# Mutating an Antibody Fv Against Rpo11

The target is DNA-directed RNA polymerase subunit Rpo11 from Candidatus Bathyarchaeota archaeon.

Target sequence (residues unprefixed): MRVVYRSRGKGEAELEIHGETHTVLNLLVNYLNQKLEKGYAAYRIDHPLKQEAVLYVNAGGKNPKDALVKTIKDLIKDLEELEKEISEAAGKPGAEAP

Starting Fv (heavy chain H:, light chain L:, each numbered sequentially): VH: EVQLLESGGGLVQPGGSLRLSCAASGFNLGDYWVSWVRQAPGKGLEWVSAILQNGAGTYYADSVKGRFTISRDNSKNTLYLQMNSLRAEDTAVYYCAKYFFFDPEEQFWGQGTLVTVSS VL: DIVMTQSPDSLAVSLGERATINCKSSQSLSSYYGDGDSLAWYQQKPGQPPKLLIYWASNRASGVPDRFSGSGSGTDFTLTISSLQAEDVAVYYCQQHFSRKWTFGQGTKVEIK

Co-folded model of the target and the binder:
């Protein structure tokens, strides 16, 4: 995965993302839209066969780079908590499938 | 080419329900923000609801929250607006609109469907 | 919610004369960097959906005549029609796209005097 960050101006940022599909982009956009108080995010697949995409971030008058980085950190934290919860659940009697 | 065709409008009594449809062609509905915008007779435009791309979320105006539900069926490339507990003030032409904020020129509007809420 | 207020509610202008429509938002629509404002203008004729004229406060959409221009920043915005033509008789709306819950002004009806 490669990422090229560009400030678009007008309170928006573009990220060119290579090697990703709708799955990762949807997850990131969902977290951005949940976490942004006064902003929003969307993505566009420019070339699905080359896995070229653009992520748009409007941070609602705040720095879009800072908002994006903070949201990614929150996502990593939530994934770490999910890993912990799965590990705990997998250790309980009857949790493993035959 | 891009087309949006609204349907399902009609006359309904207060407290009733109605489901609007917006059939899309020329693009994959799930790849874009799509919204409902309404206009009461002789009045201005009011944004009603939006559904973001590929399950990223749904949003509603305060005037319809809890009564209206926006949804999408990607297999039919169709947007829906389920309207419950209808009131006289919901009487309007309902437009379906395709949006993308970074390029507002990519927006496209349907011709609208009339909903009349009257005794 | 961001309230958009237009003035005047209606405007009568002679052919070839300047028409000016004002729009005020209840909060700043300016970007973090101060280099763009999330404000659009639409034209609507009877029986038709709205047509985008201006976006980002001052960017003219493709196919829109040069006589249409947008200006302003922060909370105060203006749509100007420099030389009114017969086909410009319509209702004009400002709209903010700063937040997810988009809001429109109440509209300004432009007529030939």
């Amino acid at each position: 995965m490669r990422v090229v960050y560009r400030s678009r101006g007008k309170g928006e940022a573009e990220l060119e993302i290579h090697g990703e599909t709708h799955t990762v982009l949807n997850l990131l956009v969902n977290y951005l839209n949940q976490k942004l108080e006064k902003g929003y995010a969307a993505y566009r697949i420019d070339h699905p066969l080359k896995q070229e995409a653009v992520l748009y971030v409007n941070a609602g008058g705040k720095n879009p780079k800072d908002a994006l980085v903070k949201t990614i950190k929150d996502l990593i934290k939530d994934l770490e908590e999910l890993e912990k919860e799965i590990s705990e659940a997998a250790g309980k009697p009857g949790a493993e499938a035959p | 080419e891009v087309q949006l065709l609204e349907s399902g409008g009609g006359l309904v009594q207060p407290g009733g329900s109605l489901r609007l449809s917006c059939a899309a062609s020329g693009f994959n509905l799930g790849d874009y923000w799509v919204s409902w915008v309404r206009q009461a007779p002789g009045k201005g435009l009011e944004w009603v609801s939006a559904i973001l791309q590929n399950g990223a979320g749904t949003y509603y105006a305060d005037s319809v929250k809890g009564r209206f539900t926006i949804s999408r069926d990607n297999s039919k490339n169709t947007l829906y607006l389920q309207m419950n507990s209808l009131r006289a003030e919901d009487t309007a032409v309902y437009y379906c609109a395709k949006y993308f904020f970074f390029d507002p020129e990519e927006q496209f509007w349907g011709q609208g469907t009339l909903v009349t809420v009257s005794s | 919610d961001i309230v958009m207020t237009q003035s005047p509610d209606s405007l009568a202008v002679s052919l070839g004369e300047r028409a000016t429509i004002n729009c005020k938002s209840s909060q700043s629509l300016s970007s973090y960097y101060g280099d763009g404002d999330s404000l659009a203008w639409y034209q609507q004729k009877p029986g038709q959906p709205p047509k985008l004229l201006i976006y980002w406060a001052s960017n003219r959409a493709s196919g829109v005549p040069d006589r249409f221009s947008g200006s302003g920043s922060g909370t105060d915005f203006t749509l100007t029609i420099s030389s009114l033509q017969a086909e410009d008789v319509a209702v004009y709306y400002c709209q903010q796209h700063f937040s997810r819950k988009w809001t429109f002004g109440q509209g300004t009806k432009v007529e030939i005097k």

The structures and binding effects described here, however plausible, are computed predictions and not measurements.

## H:N54Y and H:F100D

H:Asn54 hydrogen-bonds to target Tyr43, and H:Phe100 rests against target Arg44. What happens with tyrosine and aspartate in their places?

Result: This candidate is expected to bind about as well as the start, which remains the baseline. H:Tyr54 contacts His22, Tyr43 and Arg44 and hydrogen-bonds with Asn26 and Ile45, while H:Asp100 only grazes Arg44. Gain and loss may cancel.

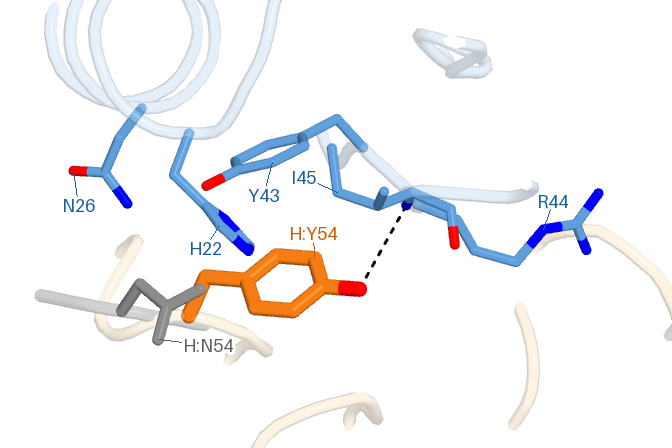
H:N54Y, with the old side chain gray, the new one orange, and target His22, Asn26, Tyr43, Arg44 and Ile45 blue. Only one of the repeated predictions is pictured each time, with dashes for its possible hydrogen bonds; the text goes by what most predictions agree on, which may be fewer bonds.

## H:N54Y and L:F98Q

What if the same mutation of H:Asn54, beside Tyr43, comes with glutamine replacing L:Phe98, which lies against Gly60?

Result: A stronger binder is expected, and both mutations enter the baseline. H:Tyr54 meets His22 and Tyr43. L:Gln98 keeps the Gly60 contact, hydrogen-bonds to Lys38 and pairs backbones with Gly39. A polar amide probably suits this loop better than a phenyl ring.

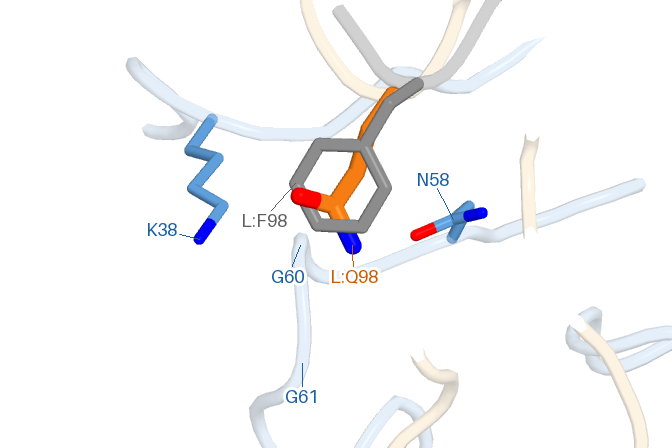
L:F98Q with target Lys38, Asn58, Gly60 and Gly61.

## L:Y32A and L:H97T

L:Tyr32 lies along Lys62, Asn63 and Pro64, while L:His97 brushes Tyr40. How do alanine and threonine compare?

Result: The candidate is expected to be a far weaker binder and is dropped. No reliable binding arrangement emerges. Removing the ring's broad contact with the target loop is a plausible cause.

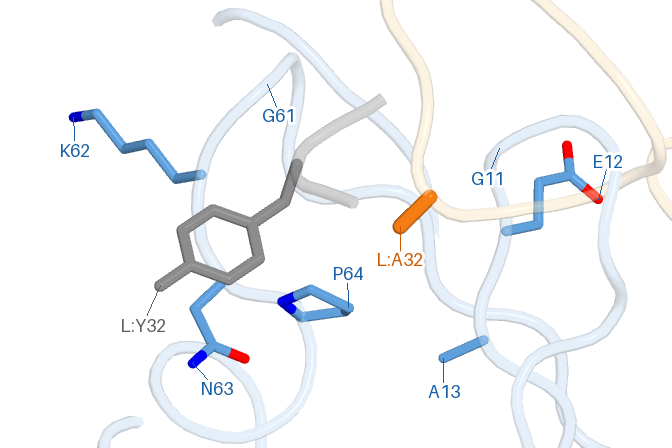
L:Y32A laid onto the baseline pose, with target Gly61, Lys62, Asn63 and Pro64.

## H:F101M and L:Y33V

H:Phe101 contacts Tyr40, Ala42 and Tyr56, and its backbone hydrogen-bonds to Arg8. L:Tyr33 rests on Pro64. What do methionine and valine do here?

Result: Much weaker binding is expected, so the baseline stays. The complex is too uncertain to read contacts from. Two aromatic rings disappear together, and either loss could be responsible.

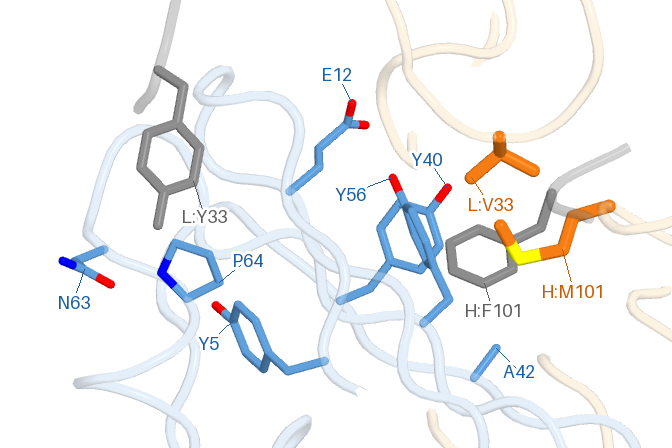
H:F101M and L:Y33V with target Tyr40, Ala42, Tyr56 and Pro64.

## H:F102I and L:S99T

H:Phe102 sits against Ala42, Tyr43, Arg44 and Tyr56, with a backbone hydrogen bond to Arg8. L:Ser99 skims Gly39. What follows from branched side chains at both?

Result: This is expected to be a weaker binder, and it is set aside. H:Ile102 retains only Arg44 and Tyr56, L:Thr99 adds little, and hydrogen bonds to Lys38 vanish. Isoleucine probably covers the target's strands less well than a flat ring.

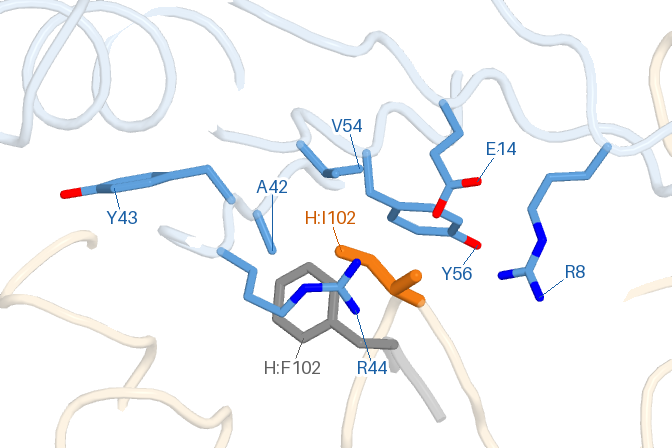
H:F102I with target Arg8, Ala42, Tyr43, Arg44 and Tyr56.

## L:Y32L and L:G36A

Leucine replaces L:Tyr32 against Lys62, Asn63 and Pro64, and alanine replaces L:Gly36, in faint contact with Lys10 and Gly11. How does the candidate fare?

Result: It is expected to be a far weaker binder, with no dependable placement on the target, and neither mutation is kept. Hydrophobicity alone may not substitute for the ring, or alanine may strain the binder's loop.

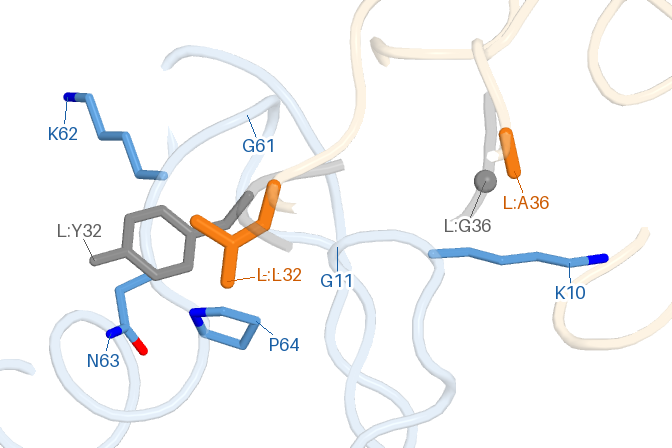
L:Y32L and L:G36A with target Lys10, Gly11, Lys62, Asn63 and Pro64.

## H:G57D and L:R100K

H:Gly57 has no lasting target contact, while L:Arg100 hydrogen-bonds to the backbones of Asn33 and Leu36. What is the effect of aspartate and lysine?

Result: The pair is expected to make a stronger binder and joins the baseline. L:Lys100 keeps those bonds, adds one to the Gly39 backbone and leans on Asn33. Its compact ammonium group plausibly fits the carbonyls clustered at this helix end. H:Asp57 only brushes Asn30, though it may contribute.

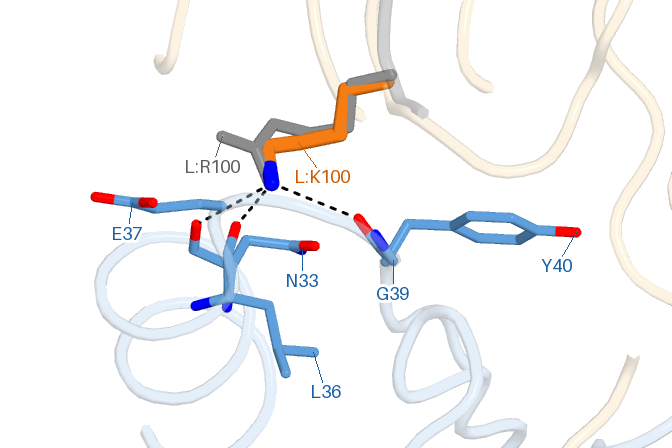
L:R100K with target Asn33, Leu36, Gly39 and Tyr40.

## H:Y54G and L:Y32E

H:Tyr54 contacts His22 and Tyr43, and L:Tyr32 now spans Gly61 to Pro64, hydrogen-bonding to Asn63. What if they become glycine and glutamate?

Result: Expected binding is weaker, leaving the baseline unchanged. The binder shifts, with H:Gly54 just reaching Asn26 and Asn30, and L:Glu32 grazing Lys10 and Gly61. New packing by H:Phe100 apparently cannot make up for both rings.

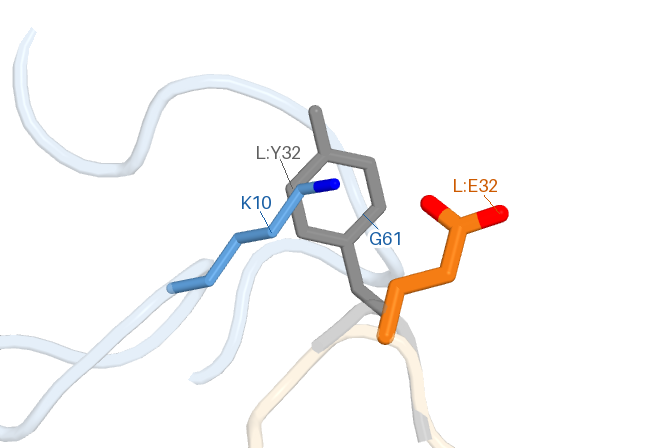
L:Y32E with target Lys10 and Gly61, the old binder laid onto the new pose.

## H:L52I and L:Y32D

H:Leu52 presses against Asn33, and L:Tyr32 covers Gly61 to Pro64. How do isoleucine and aspartate perform?

Result: A weaker binder is expected, and the baseline holds. H:Ile52 scarcely meets Asn30, L:Asp32 makes only a backbone hydrogen bond with Gly61, and L:Asp35 loses its bonds to Lys10. Aspartate is probably too short to cover the tyrosine's patch.

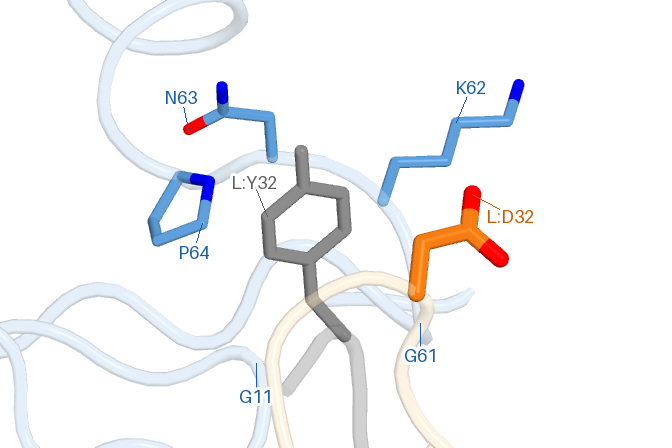
L:Y32D with target Gly61, Lys62, Asn63 and Pro64.

## H:Y54L and H:F102M

H:Tyr54 lies on His22 and Tyr43, and H:Phe102 on Arg44 and Tyr56. What comes of exchanging these rings for leucine and methionine?

Result: The candidate is expected to be a weaker binder and is not adopted. H:Leu54 keeps His22 but loses Tyr43. H:Met102 keeps Tyr56 and the backbone bond to Arg8, trading Arg44 for Val54. Ring shape seems to matter at one or both sites.

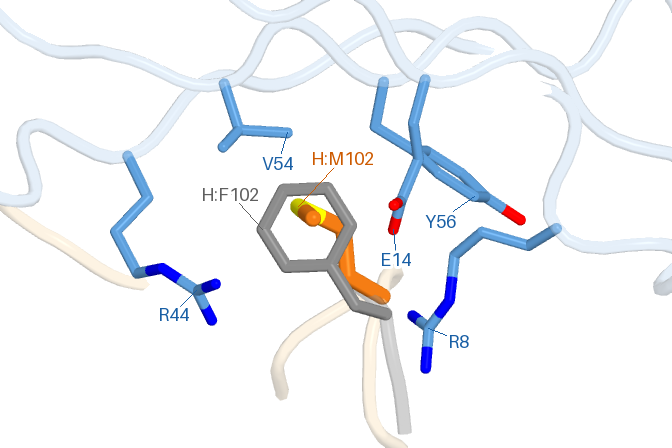
H:F102M with target Arg8, Arg44, Val54 and Tyr56.

## L:S30L and L:D35Y

L:Ser30 lightly touches Gly61, while L:Asp35 sits against Gly9 and hydrogen-bonds with Lys10. What do the larger leucine and tyrosine bring?

Result: They are expected to give a far weaker binder and are discarded. The binder moves, L:Leu30 finds no stable partner, and L:Tyr35 hydrogen-bonds to Glu14 instead. A small acidic residue likely fits better beside Gly9 and Lys10.

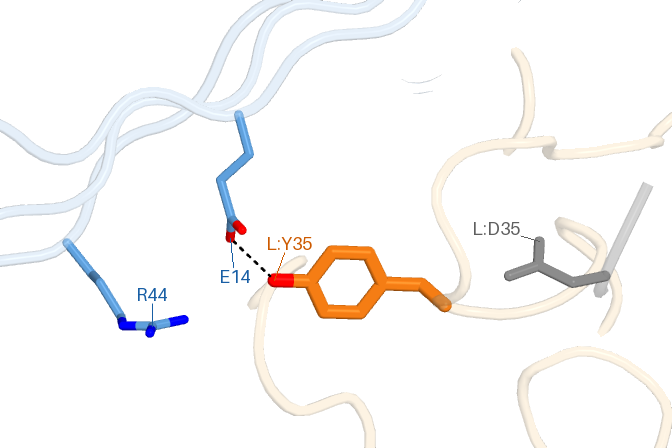
L:D35Y with target Glu14 and Arg44, the old binder laid onto the new pose.

## H:Q53R and L:Y33V

H:Gln53 contacts Ala42 and Tyr43, hydrogen-bonding to the latter's backbone. L:Tyr33 now lies against Ser7 and Gly11. How does binding respond to arginine and valine?

Result: It is expected to be much weaker, so the baseline stands. No trustworthy complex is obtained. Both candidates carrying L:Y33V behave this way, which casts suspicion on it, although arginine could also be repelled by target Arg44.

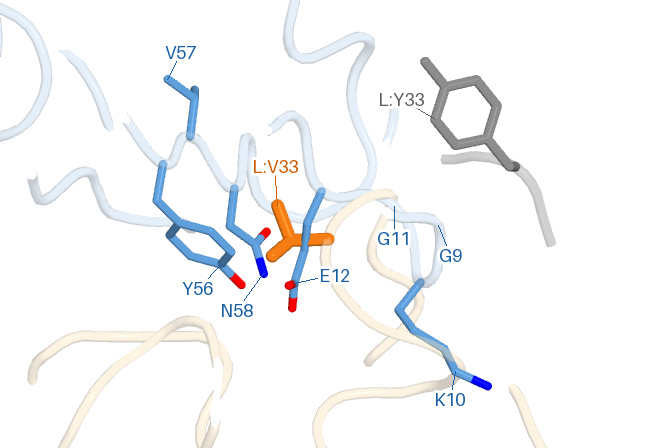
L:Y33V laid onto the baseline pose, with target Gly9, Lys10, Gly11 and Glu12.

## H:F102V and L:S99D

H:Phe102 contacts Arg8, Arg44 and Tyr56, while L:Ser99 just reaches Gly39. What happens with valine and aspartate?

Result: This candidate is expected to be a weaker binder and goes no further. H:Val102 holds only Tyr56, and L:Asp99 skims Glu37, Lys38 and Gly39. Valine is probably too small to bridge the strands.

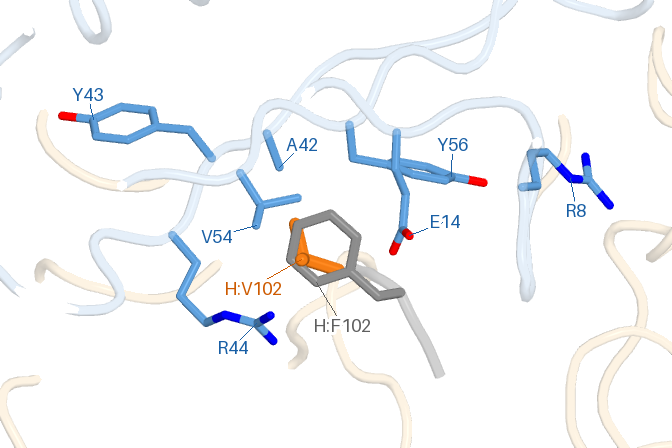
H:F102V with target Arg8, Arg44 and Tyr56.

## H:Y54D and H:F100V

H:Tyr54 rests on His22 and Tyr43, whereas H:Phe100 has no persistent contact in this baseline. What if they become aspartate and valine?

Result: A far weaker binder is expected, and neither mutation is retained. The binder cannot be placed with confidence. Putting a short, charged side chain against two target rings may be costly, but valine could share the blame.

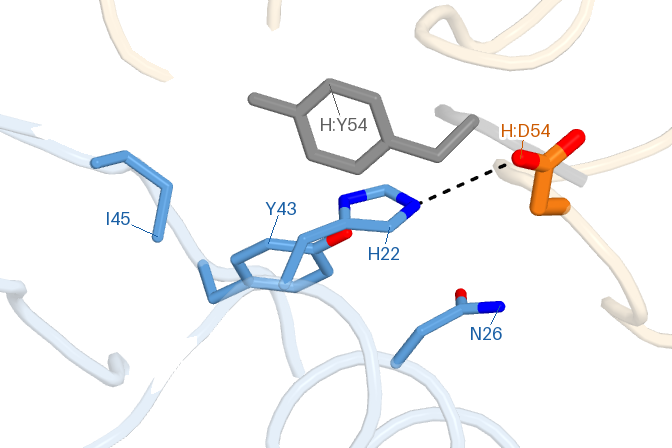
H:Y54D with target His22, Asn26, Tyr43 and Ile45.

## H:F101P and L:S31D

H:Phe101 now contacts Ala42, and L:Ser31 touches Lys10. How do proline and aspartate fare?

Result: The candidate is expected to be a stronger binder and becomes the baseline. H:Pro101 meets Tyr40 and Ala42, while neighbouring H:Phe100 gains Ala42, Tyr43 and Arg44. L:Asp31 contacts Lys10 and hydrogen-bonds to the Gly11 backbone. Proline may hold its loop in a useful shape, and aspartate may complement the lysine's charge, but their shares cannot be separated.

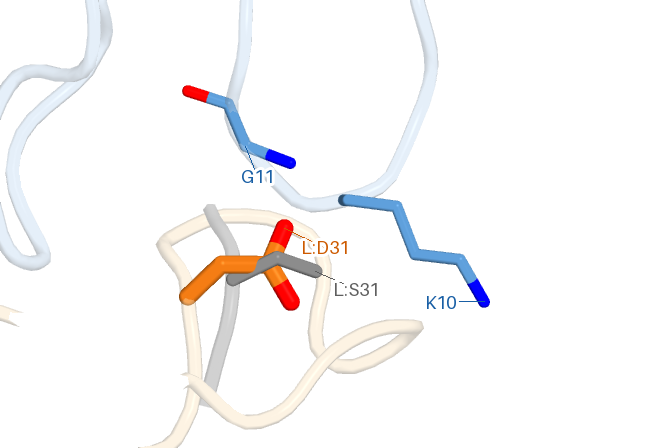
L:S31D with target Lys10 and Gly11.

## L:Y32A and L:H97T

In this baseline, L:Tyr32 covers Gly61, Lys62 and Asn63, and the L:His97 backbone hydrogen-bonds to Tyr40. What do alanine and threonine do in this setting?

Result: Weaker binding is expected, and the pair is left out. L:Ala32 turns to Lys10, pairing backbones with it, and L:Thr97 only grazes Tyr40. Leaving the Gly61 loop uncovered or losing the Tyr40 bond could explain the decline.

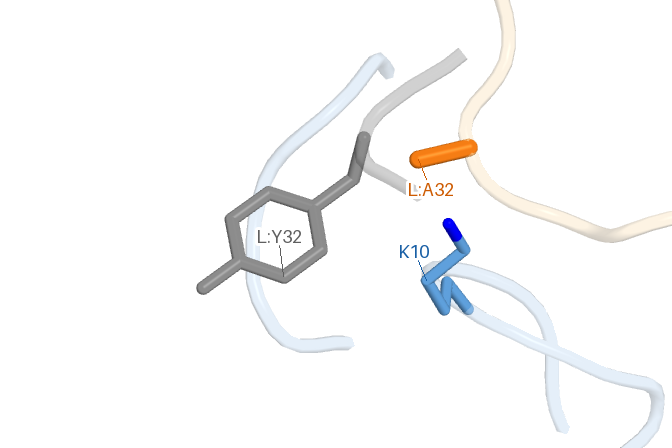
L:Y32A with target Lys10, the old binder laid onto the new pose.

## H:D57G and H:F102I

H:Asp57 brushes Asn30, Asn33 and Gln34. H:Phe102 now nestles among Glu12, Tyr40 to Ala42 and Tyr56 to Asn58, its backbone bonded to Arg8. What is the effect of glycine and isoleucine?

Result: This is expected to be a far weaker binder, so the baseline remains. H:Gly57 loses touch with the target. H:Ile102 keeps the Arg8 bond but packs only against Ala42, Tyr43 and Tyr56, and the salt bridge from H:Glu106 to Arg44 disappears. The smaller footprint probably accounts for part of the drop.

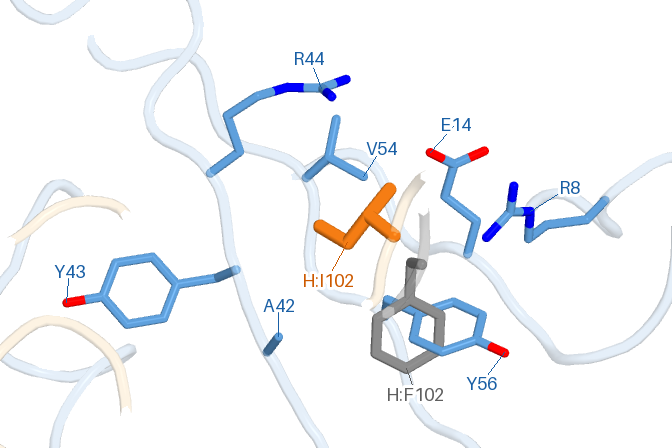
H:F102I with target Arg8, Ala42, Tyr43, Arg44 and Tyr56.

## H:V34M and H:G55S

Neither H:Val34 nor H:Gly55 consistently touches the target. What follows when they become methionine and serine?

Result: Binding is expected to be about the same, and the baseline is kept. H:Met34 stays out of contact and H:Ser55 only skims Asn30, which likely explains the indifference.

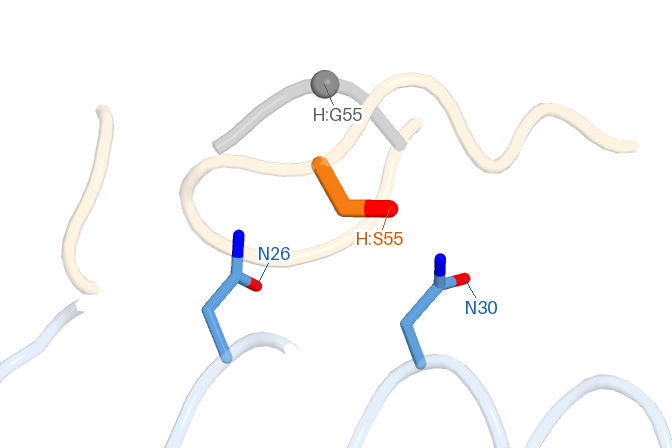
H:G55S with target Asn26 and Asn30.

## What the predictions favor

The best design carries H:N54Y, H:G57D, H:F101P, L:S31D, L:F98Q and L:R100K. It is expected to be a far stronger binder than the start, with moderate confidence in its modelled interface.

Final sequence: VH: EVQLLESGGGLVQPGGSLRLSCAASGFNLGDYWVSWVRQAPGKGLEWVSAILQYGADTYYADSVKGRFTISRDNSKNTLYLQMNSLRAEDTAVYYCAKYFPFDPEEQFWGQGTLVTVSS VL: DIVMTQSPDSLAVSLGERATINCKSSQSLSDYYGDGDSLAWYQQKPGQPPKLLIYWASNRASGVPDRFSGSGSGTDFTLTISSLQAEDVAVYYCQQHQSKKWTFGQGTKVEIK

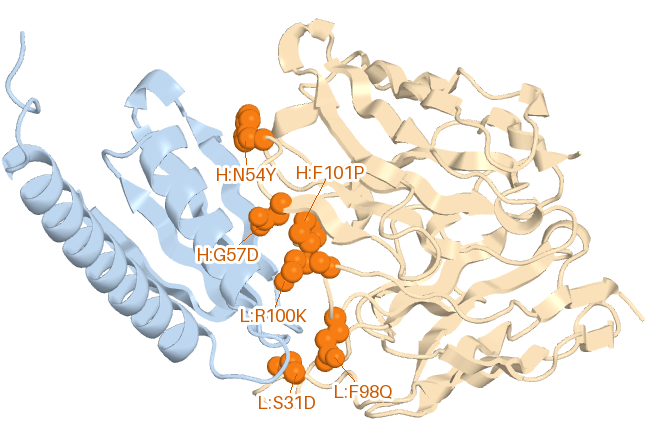
The final complex, with the target pale blue, the binder pale orange and side chains that differ from the start as orange spheres.

Because all mutations come in pairs, preferences at single positions are inferences. On the target's strands, the predictions favor rings: H:Phe102 against Tyr56 and its neighbours, H:Pro101 on Tyr40 and Ala42, H:Phe100 along Ala42 to Arg44, and H:Tyr54 between Tyr43 and helical His22. H:Gln53 adds a hydrogen bond to the Tyr43 backbone, and H:Glu106 a salt bridge to Arg44.

Around the target's loops, they favor small acidic L:Asp31 and L:Asp35 near Lys10, the amide of L:Gln98 at Lys38, and L:Lys100 against the backbones of Asn33, Leu36 and Gly39. Aromatic L:Tyr32 and L:Tyr33 cover Gly61 to Pro64.

The predictions argue against aliphatic or acidic replacements for H:Tyr54 and L:Tyr32, and against giving up the rings of H:Phe102 and L:Tyr33. A bulky residue in place of L:Asp35 also looks unfavorable, as, less certainly, does arginine in place of H:Gln53.